Client: The target is a phage tail assembly protein: MKLSLPEIREESFEVKTSIKNIKKMHAYQLELAKSQEKLASVQDGTLEELTKAIALDDMSVINNAEKFITEILGLNKKEVDKLQEFDRGQFMNLQSKLVLSLQGYDDDQIDTMFTEEVDSAEKKVQALKNEKSTTTIN

The starting nanobody, numbered sequentially, is: QVQLQESGGGLVQAGGSLRLSCTTSGFTSSLYLISWFRQAPGEEREFVGRITYDGSSTRYADSVKGRFTISRDNAKNTFYLQMNSLKTEDTAVYYCAAFDVYYLRMYWGQGTQVTVSS

Predicted starting complex, target first:
């Protein structure tokens, strides 16, 4: 995959489907599975316990995504600072595109799947987490 | 566990129409893109289109634009692929899939055969 991110670097990034990158993707996916499992384990907790767990889960997901993107693209610290200025939709689109590319989906499939609608899905991630905090008060 | 089951495949004449269903279960949130893929014998799996879980947005591959429509039922547990103006090159096994946009995992149905005769 060739990826243009002029906000971070003028040159396009080349993402190779190498064993090294596949291992990084699998390590990232394992951390996501742990985060999901940990959040599920507190679903019967108090509102305060669930609110804390949701915030920690979201922080963990964001931090793991940032690490994954940094490692796949070979970003330096200054470029990571620029990545941190992305809005949530741009950030989540980028990680999804990288994962699907490493799984063998072609660029046309990825571009069609991740247009402005993934930004809407990101907004729903935040709304759903707010719903979970209200739904578990009982 | 997220599970998807396709139904509604069959034999249809070129120029005809067919509606596929994808019955879903095990979704714990609305954080999924629901997609249709197809695969003809000896070919790679091809993206057909996708819908957001709440049904608010759809996108299609160029090969099916204007002929295929993805929709969702009111109960939000069944997704449809309406296929119109069918061509023999639409013959394939059709799969529905869900992509978890938060945990970045793809889930697949088992597929349903569509055969378009001339």
């Amino acid at each position: 995959m060739k990826l243009s991110l002029p906000e971070i670097r003028e040159e396009s990034f080349e993402v190779k489907t190498s064993i090294k990158n596949i291992k990084k993707m699998h390590a990232y996916q394992l951390e996501l599975a742990k985060s999901q499992e940990k959040l599920a384990s507190v679903q019967d907790g108090t509102l305060e316990e669930l609110t804390k767990a949701i915030a920690l889960d979201d922080m963990s997901v964001i931090n793991n995504a940032e690490k994954f993107i940094t490692e796949i693209l070979g970003l330096n610290k200054k470029e990571v600072d620029k990545l941190q200025e992305f809005d949530r939709g741009q950030f989540m689109n980028l990680q999804s595109k990288l994962v699907l590319s490493l799984q063998g989906y072609d660029d046309d499939q990825i571009d069609t799947m991740f247009t402005e609608e993934v930004d809407s899905a990101e907004k729903k991630v935040q709304a759903l987490k707010n719903e979970k905090s209200t739904t578990t008060i009982n | 566990q997220v599970q998807l089951q396709e139904s509604g495949g069959g034999l249809v004449q070129a120029g005809g129409s067919l509606r596929l269903s994808c019955t879903t279960s095990g979704f714990t949130s609305s954080l999924y893109l629901i997609s249709w893929f197809r695969q003809a014998p000896g070919e790679e799996r091809e993206f057909v289109g996708r819908i957001t879980y709440d049904g608010s947005s759809t996108r299609y591959a160029d090969s099916v634009k204007g002929r295929f429509t993805i929709s969702r039922d009111n109960a939000k547990n069944t997704f449809y692929l309406q296929m119109n103006s069918l061509k023999t090159e639409d013959t394939a096994v059709y799969y529905c899939a869900a992509f978890d946009v938060y945990y970045l995992r793809m889930y697949w149905g088992q597929g349903t055969q569509v055969t378009v005769s001339s």

Consultant: All structures and binding effects here come from computed models of the complex, not from measurements.

Client: What does p.Tyr102Phe/p.Arg105Asn do in the binder's CDR3?

Consultant: It is predicted to be harmful. Tyr102 hydrogen-bonds to target Asp57 and Asp58, while Arg105 has no stable contact. Phenylalanine lacks the hydroxyl, which may explain the loss, but the variant cannot be placed reliably.

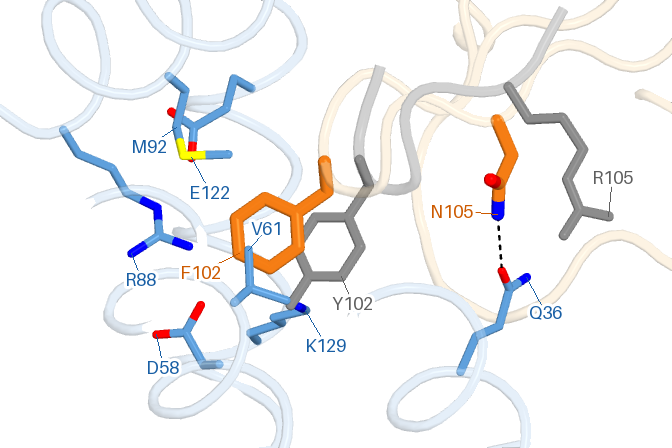
p.Tyr102Phe/p.Arg105Asn with target Asp58 and Val61; old side chains are gray, new ones orange and target residues blue. The close-ups each come from a single predicted structure, whose polar contacts are dashed; the discussion ignores those that don't recur across predictions.

Client: And p.Leu33Tyr/p.Met106Val?

Consultant: The predicted effect is negative. Leu33 in CDR1 rests against target Phe114, and Met106 in CDR3 against target Tyr105. Tyrosine might crowd the former contact and valine fall short of the latter, though the new binding geometry is uncertain.

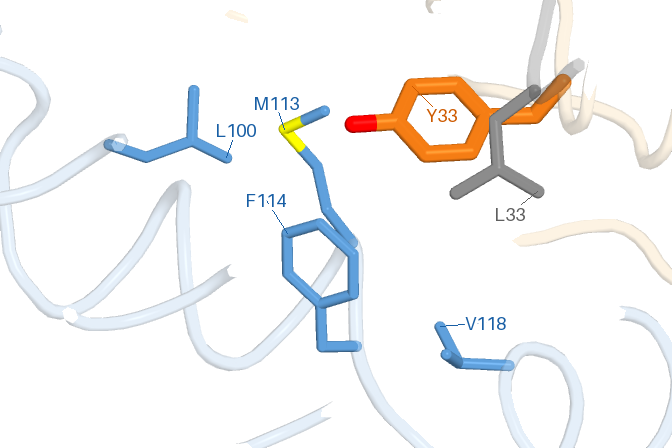
p.Leu33Tyr overlaid on the earlier pose, with target Met113 and Phe114.

Client: What about p.Ser56Glu/p.Leu104Ala?

Consultant: This variant is predicted to bind much more tightly and becomes the current lead. In CDR3, Leu104 contacts target Tyr28, Leu32, Gln95, Ser96 and Val99. Alanine keeps only the Tyr28 contact and a backbone hydrogen bond to target Gln29. However, binder Val101 gains a backbone bond to target Gln95, and Tyr103 reaches target Val61, so a smaller residue may let the loop settle against the helices. Glu56 in CDR2 merely grazes target Lys123, where serine has no steady partner, but neither mutation is tested alone.

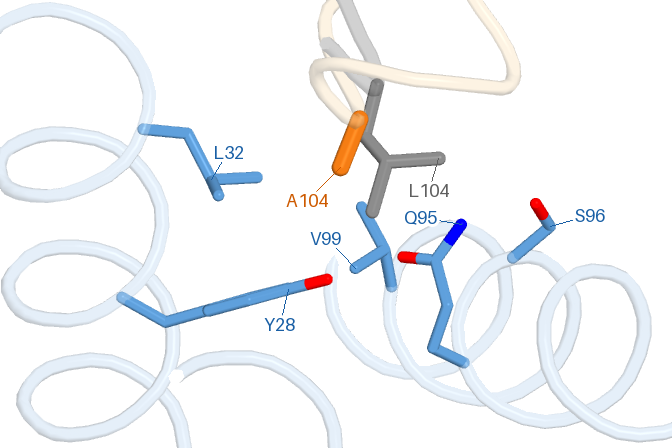
p.Leu104Ala with target Tyr28, Leu32 and Gln95.

Client: On that lead, how does p.Phe99Val/p.Tyr102Asp fare?

Consultant: It is predicted to be very harmful, and no dependable pose emerges. Phe99 in CDR3 lies against target Ser96, Val99 and Leu100, which valine would probably cover poorly. Asp102 would also bring negative charge toward target Asp57 and Asp58.

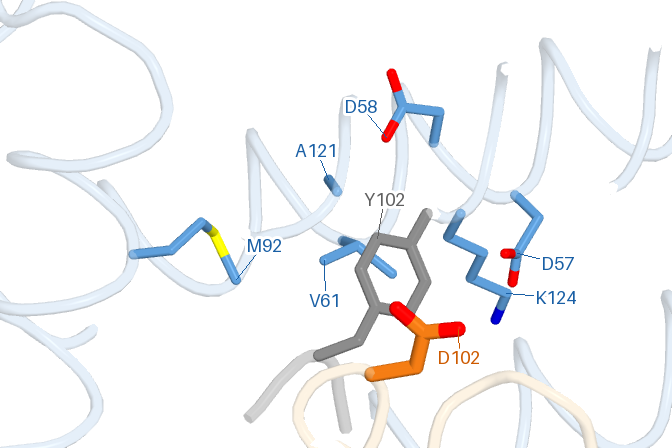
p.Tyr102Asp overlaid on the earlier pose, with target Asp57 and Asp58.

Client: What happens with p.Asp54Ser/p.Phe99Ile?

Consultant: Weaker binding is predicted. Position 54 in CDR2 has no steady contact either way. Ile99 gives up phenylalanine's helix contacts and only brushes target Met113 and Phe114. Binder Phe37 gains contact with Met113, but hydrophobicity alone seems insufficient at 99.

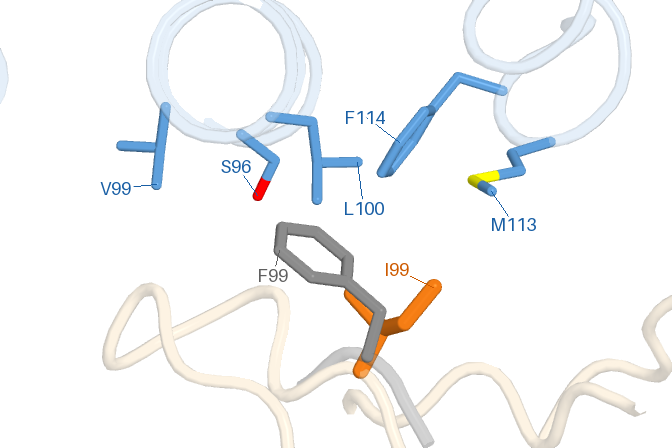
p.Phe99Ile with target Ser96, Leu100 and Phe114.

Client: And the round with p.Leu31Gln/p.Ala104Tyr?

Consultant: Its predicted effect is strongly negative. Leu31 in CDR1 has no stable partner in the current lead, whereas Ala104 sits against target Tyr28. A bulky ring may not fit there, although the model is too uncertain to show it.

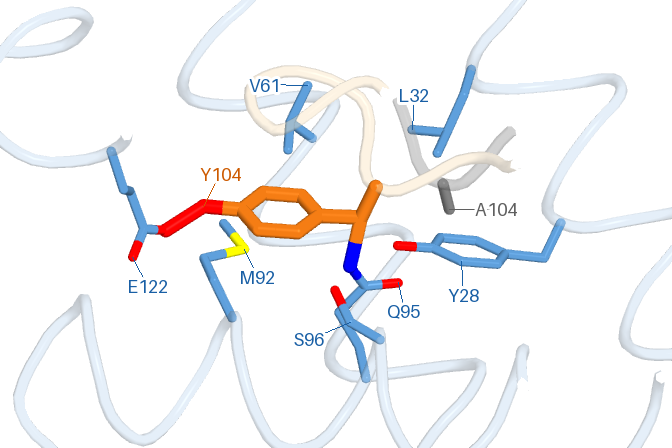
p.Ala104Tyr with target Tyr28, Leu32 and Gln95.

Client: What does p.Val101Lys/p.Tyr103Leu do?

Consultant: The variant is predicted to bind far more weakly. Lys101 keeps the backbone bond, exchanging valine's contact with target Met92 for Phe114 and a hydrogen bond to Asn93. Leu103 still meets target Leu32 and Gln36, but loses tyrosine's Val61 contact and Asp57 hydrogen bond. Binder Tyr102 also loses its bond to target Asp58, suggesting a poorer grip on the acidic patch.

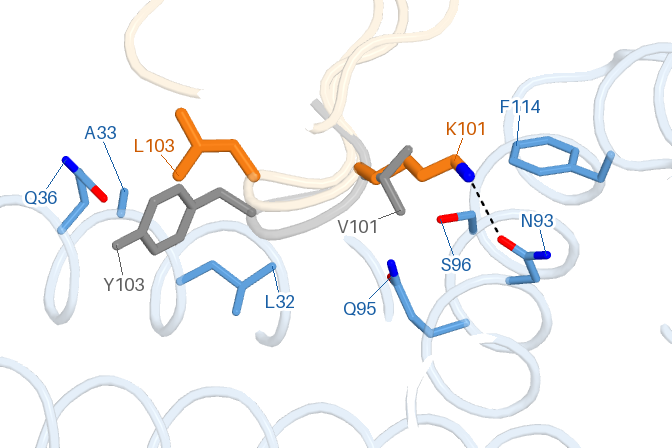
p.Val101Lys/p.Tyr103Leu with target Leu32, Gln36 and Asn93.

Client: How about p.Tyr102Leu/p.Ala104Leu?

Consultant: That pair is predicted to be very harmful, leaving no trustworthy pose. Leucine cannot reproduce Tyr102's hydrogen bonds to the target aspartates, and restoring bulk at 104 may hinder the loop's fit.

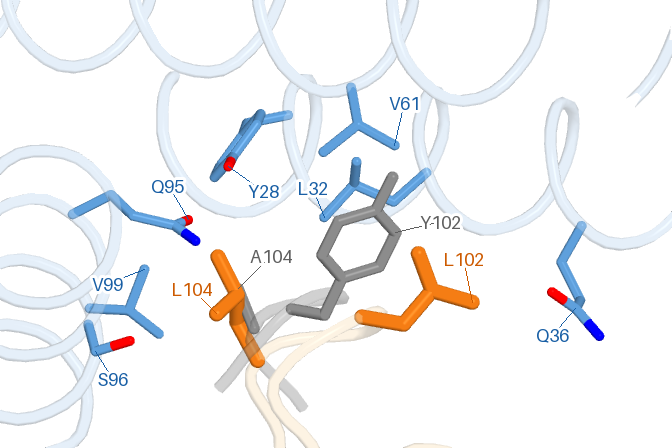
p.Tyr102Leu/p.Ala104Leu with target Tyr28, Leu32 and Val61.

Client: And p.Leu33Tyr/p.Phe99Gln?

Consultant: The predicted effect is negative. Leu33's packing against target Phe114 and Val118 gives way to glancing contacts, and Gln99 only skims target Ser96, Leu100, Met113 and Phe114. New contacts elsewhere, including binder Ser29 with target Leu128, apparently cannot offset the looser hydrophobic fit.

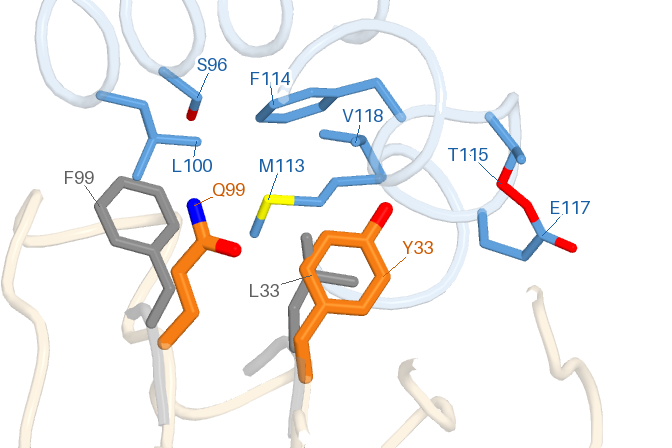
p.Leu33Tyr/p.Phe99Gln with target Leu100, Phe114 and Val118.

Client: What comes of p.Leu31Ser/p.Arg105Met?

Consultant: It is predicted to be harmless but no improvement, so the current lead stays. Neither residue at 31 engages the target steadily. Position 105 trades a hydrogen bond to target Gln36 for packing against Gln29, perhaps an even exchange.

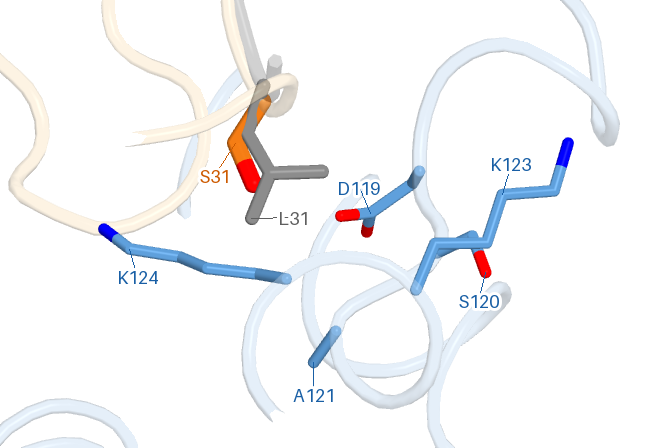
p.Leu31Ser with target Ala121 and Lys124.

Client: What about p.Asp54Glu/p.Phe99Thr?

Consultant: This one is predicted to bind more weakly. Position 54 still lacks a steady partner, while Thr99 just grazes target Met113. Threonine is probably too small to replace the ring against the target helix.

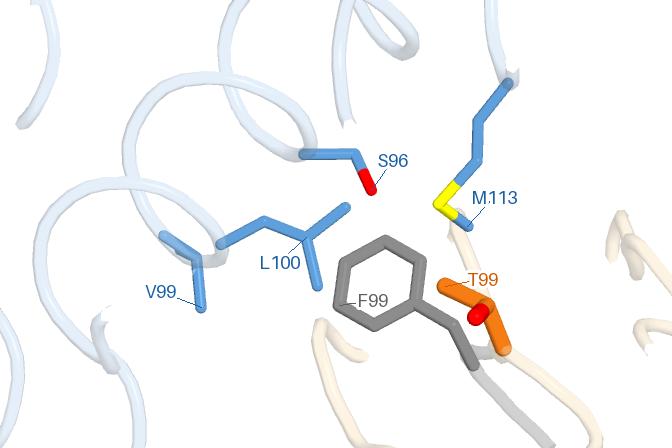
p.Phe99Thr with target Ser96, Leu100 and Met113.

Client: And p.Val101Arg/p.Tyr103Phe?

Consultant: A large negative effect is predicted, with no reliable placement. Phenylalanine lacks the hydroxyl Tyr103 offers target Asp57, and arginine puts a long, charged chain where valine meets target Met92. Either could be responsible.

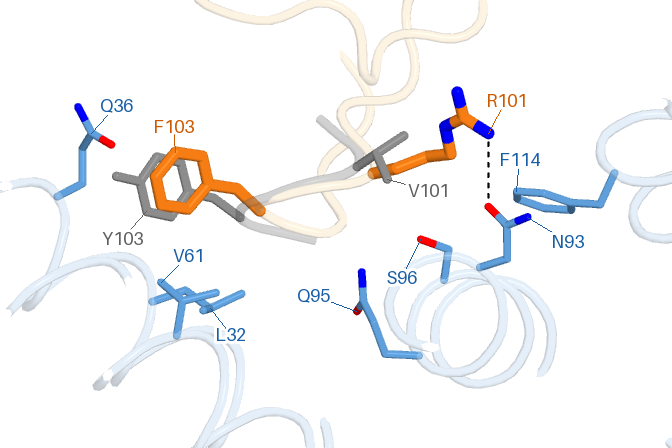
p.Val101Arg/p.Tyr103Phe with target Gln36, Val61 and Asn93.

Client: How does p.Glu56Ser/p.Phe99Trp fare?

Consultant: It is predicted to be helpful, and both mutations enter the current lead. Trp99 keeps the contacts with target Ser96, Val99 and Leu100, adds Phe114 and hydrogen-bonds to Ser96. Its larger ring and NH donor plausibly suit this mostly hydrophobic site. Ser56 restores the starting residue and drops a faint contact with target Lys123; its share is not isolated.

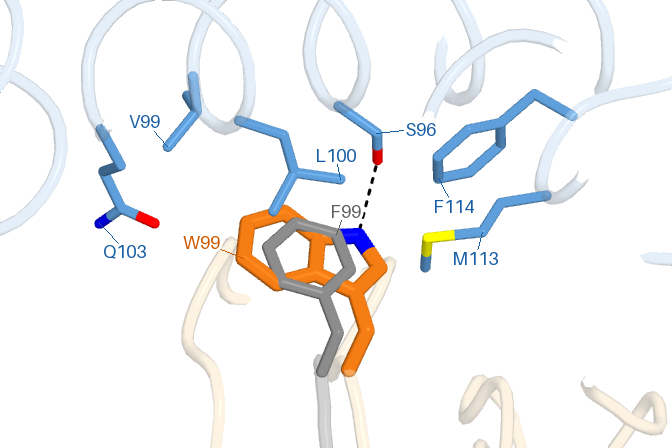
p.Phe99Trp with target Ser96, Leu100 and Phe114.

Client: From there, what does p.Tyr32Asp/p.Arg50Met do?

Consultant: Much weaker binding is predicted. Arg50 in CDR2 hydrogen-bonds to the backbone of target Met113, whereas methionine lies against Gln109 and Thr112. The binder shifts, and its framework Phe47 loses target Thr112 and Met113, so arginine may act as an anchor. In CDR1, position 32 swaps a light touch on target Lys124 for one on Phe114.

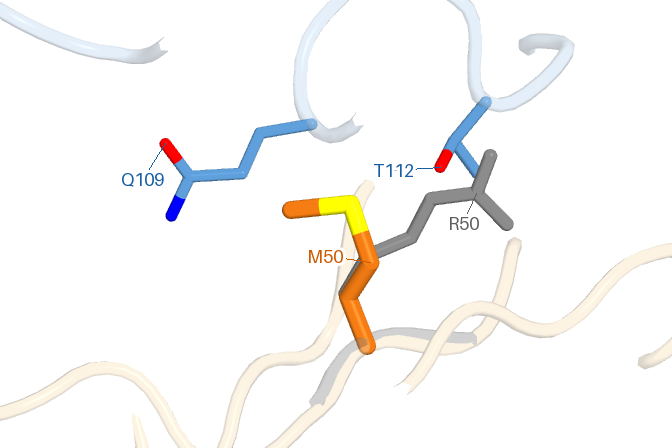
p.Arg50Met with target Gln109 and Thr112, the old binder overlaid on the new pose.

Client: And p.Ser30Gly/p.Ala104Asp?

Consultant: The pair is predicted to be very harmful, and the pose is unresolved. Ser30 in CDR1 only brushes target Lys124 and Ala127. Ala104's backbone bonds to target Gln29, and aspartate there might bury a charge beside hydrophobic residues.

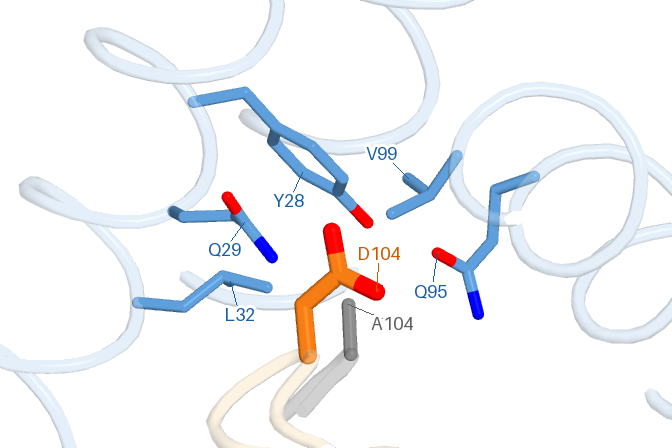
p.Ala104Asp overlaid on the earlier pose, with target Tyr28, Gln29 and Leu32.

Client: What about p.Thr52Asn/p.Tyr53Asn in CDR2?

Consultant: The predicted effect is strongly negative. The original residues only skim target Val118 and Lys124. Asn52 grazes target Thr112 and Asn53 hydrogen-bonds to Glu116, but the binder moves: its Leu33, Phe37 and Phe47 lose target Phe114, Tyr105 and Gln109, respectively. That lost packing probably outweighs the new contacts.

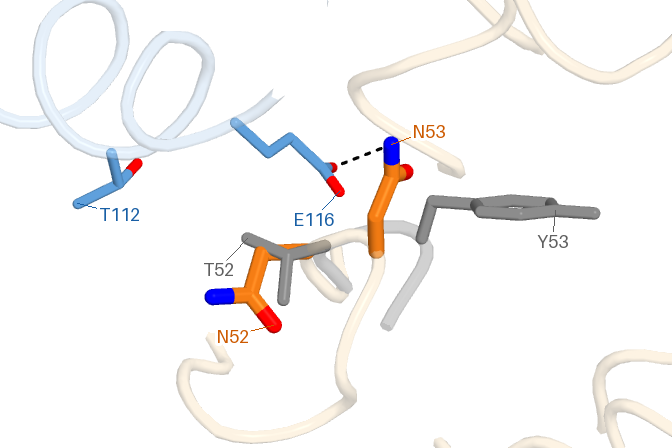
p.Thr52Asn/p.Tyr53Asn with target Thr112 and Glu116, the old binder overlaid on the new pose.

Client: And p.Leu31Ile/p.Tyr32Trp?

Consultant: It is predicted to bind more weakly. Ile31 loses the contact leucine makes with target Lys124 in this lead, while Trp32 reaches target Gly89, Met92 and Asn93. The pose changes and binder Tyr103 no longer packs against target Asp57, which may cancel the gain.

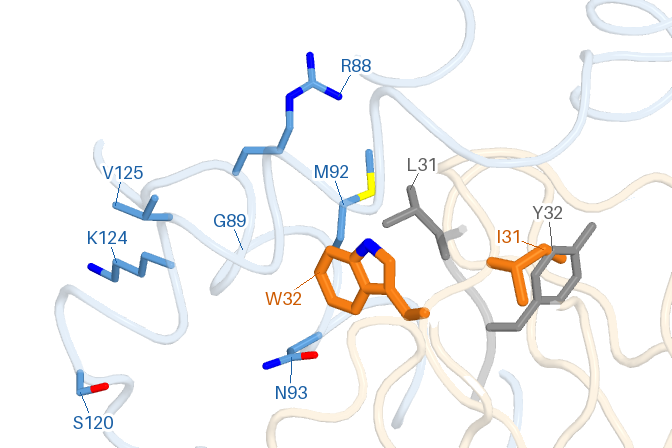
p.Leu31Ile/p.Tyr32Trp with target Gly89, Met92, Asn93 and Lys124.

Client: Which design comes out best overall?

Consultant: The one differing from the start by p.Phe99Trp/p.Leu104Ala, with a confidently modelled interface and much tighter predicted binding: QVQLQESGGGLVQAGGSLRLSCTTSGFTSSLYLISWFRQAPGEEREFVGRITYDGSSTRYADSVKGRFTISRDNAKNTFYLQMNSLKTEDTAVYYCAAWDVYYARMYWGQGTQVTVSS

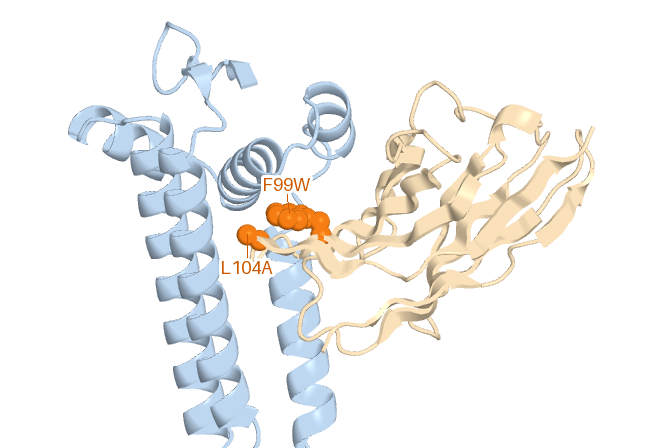
The whole complex, target pale blue and binder pale orange, with binder Trp99 and Ala104 as orange spheres.

Client: What does this target want from a binder?

Consultant: The predictions favor a large aromatic at binder position 99, best of all tryptophan, against target Ser96, Leu100 and Phe114. They favor tyrosines at 102 and 103 for hydrogen bonds to the target's acidic patch, with valine at 101 and a small alanine at 104 bonding through their backbones. Around CDR3, they keep Arg50 bonded to target Met113 and Arg59 paired with target Glu117, while hydrophobic Leu33, Phe37, Phe47 and Met106 cover target Tyr105, Met113 and Phe114.

Because the mutations come in pairs, these preferences are inferences. The predictions argue against smaller, nonaromatic residues at 99, long positive chains at 101, removing either tyrosine hydroxyl, bulk or negative charge at 104, and new contacts won by shifting the binder off its existing ones.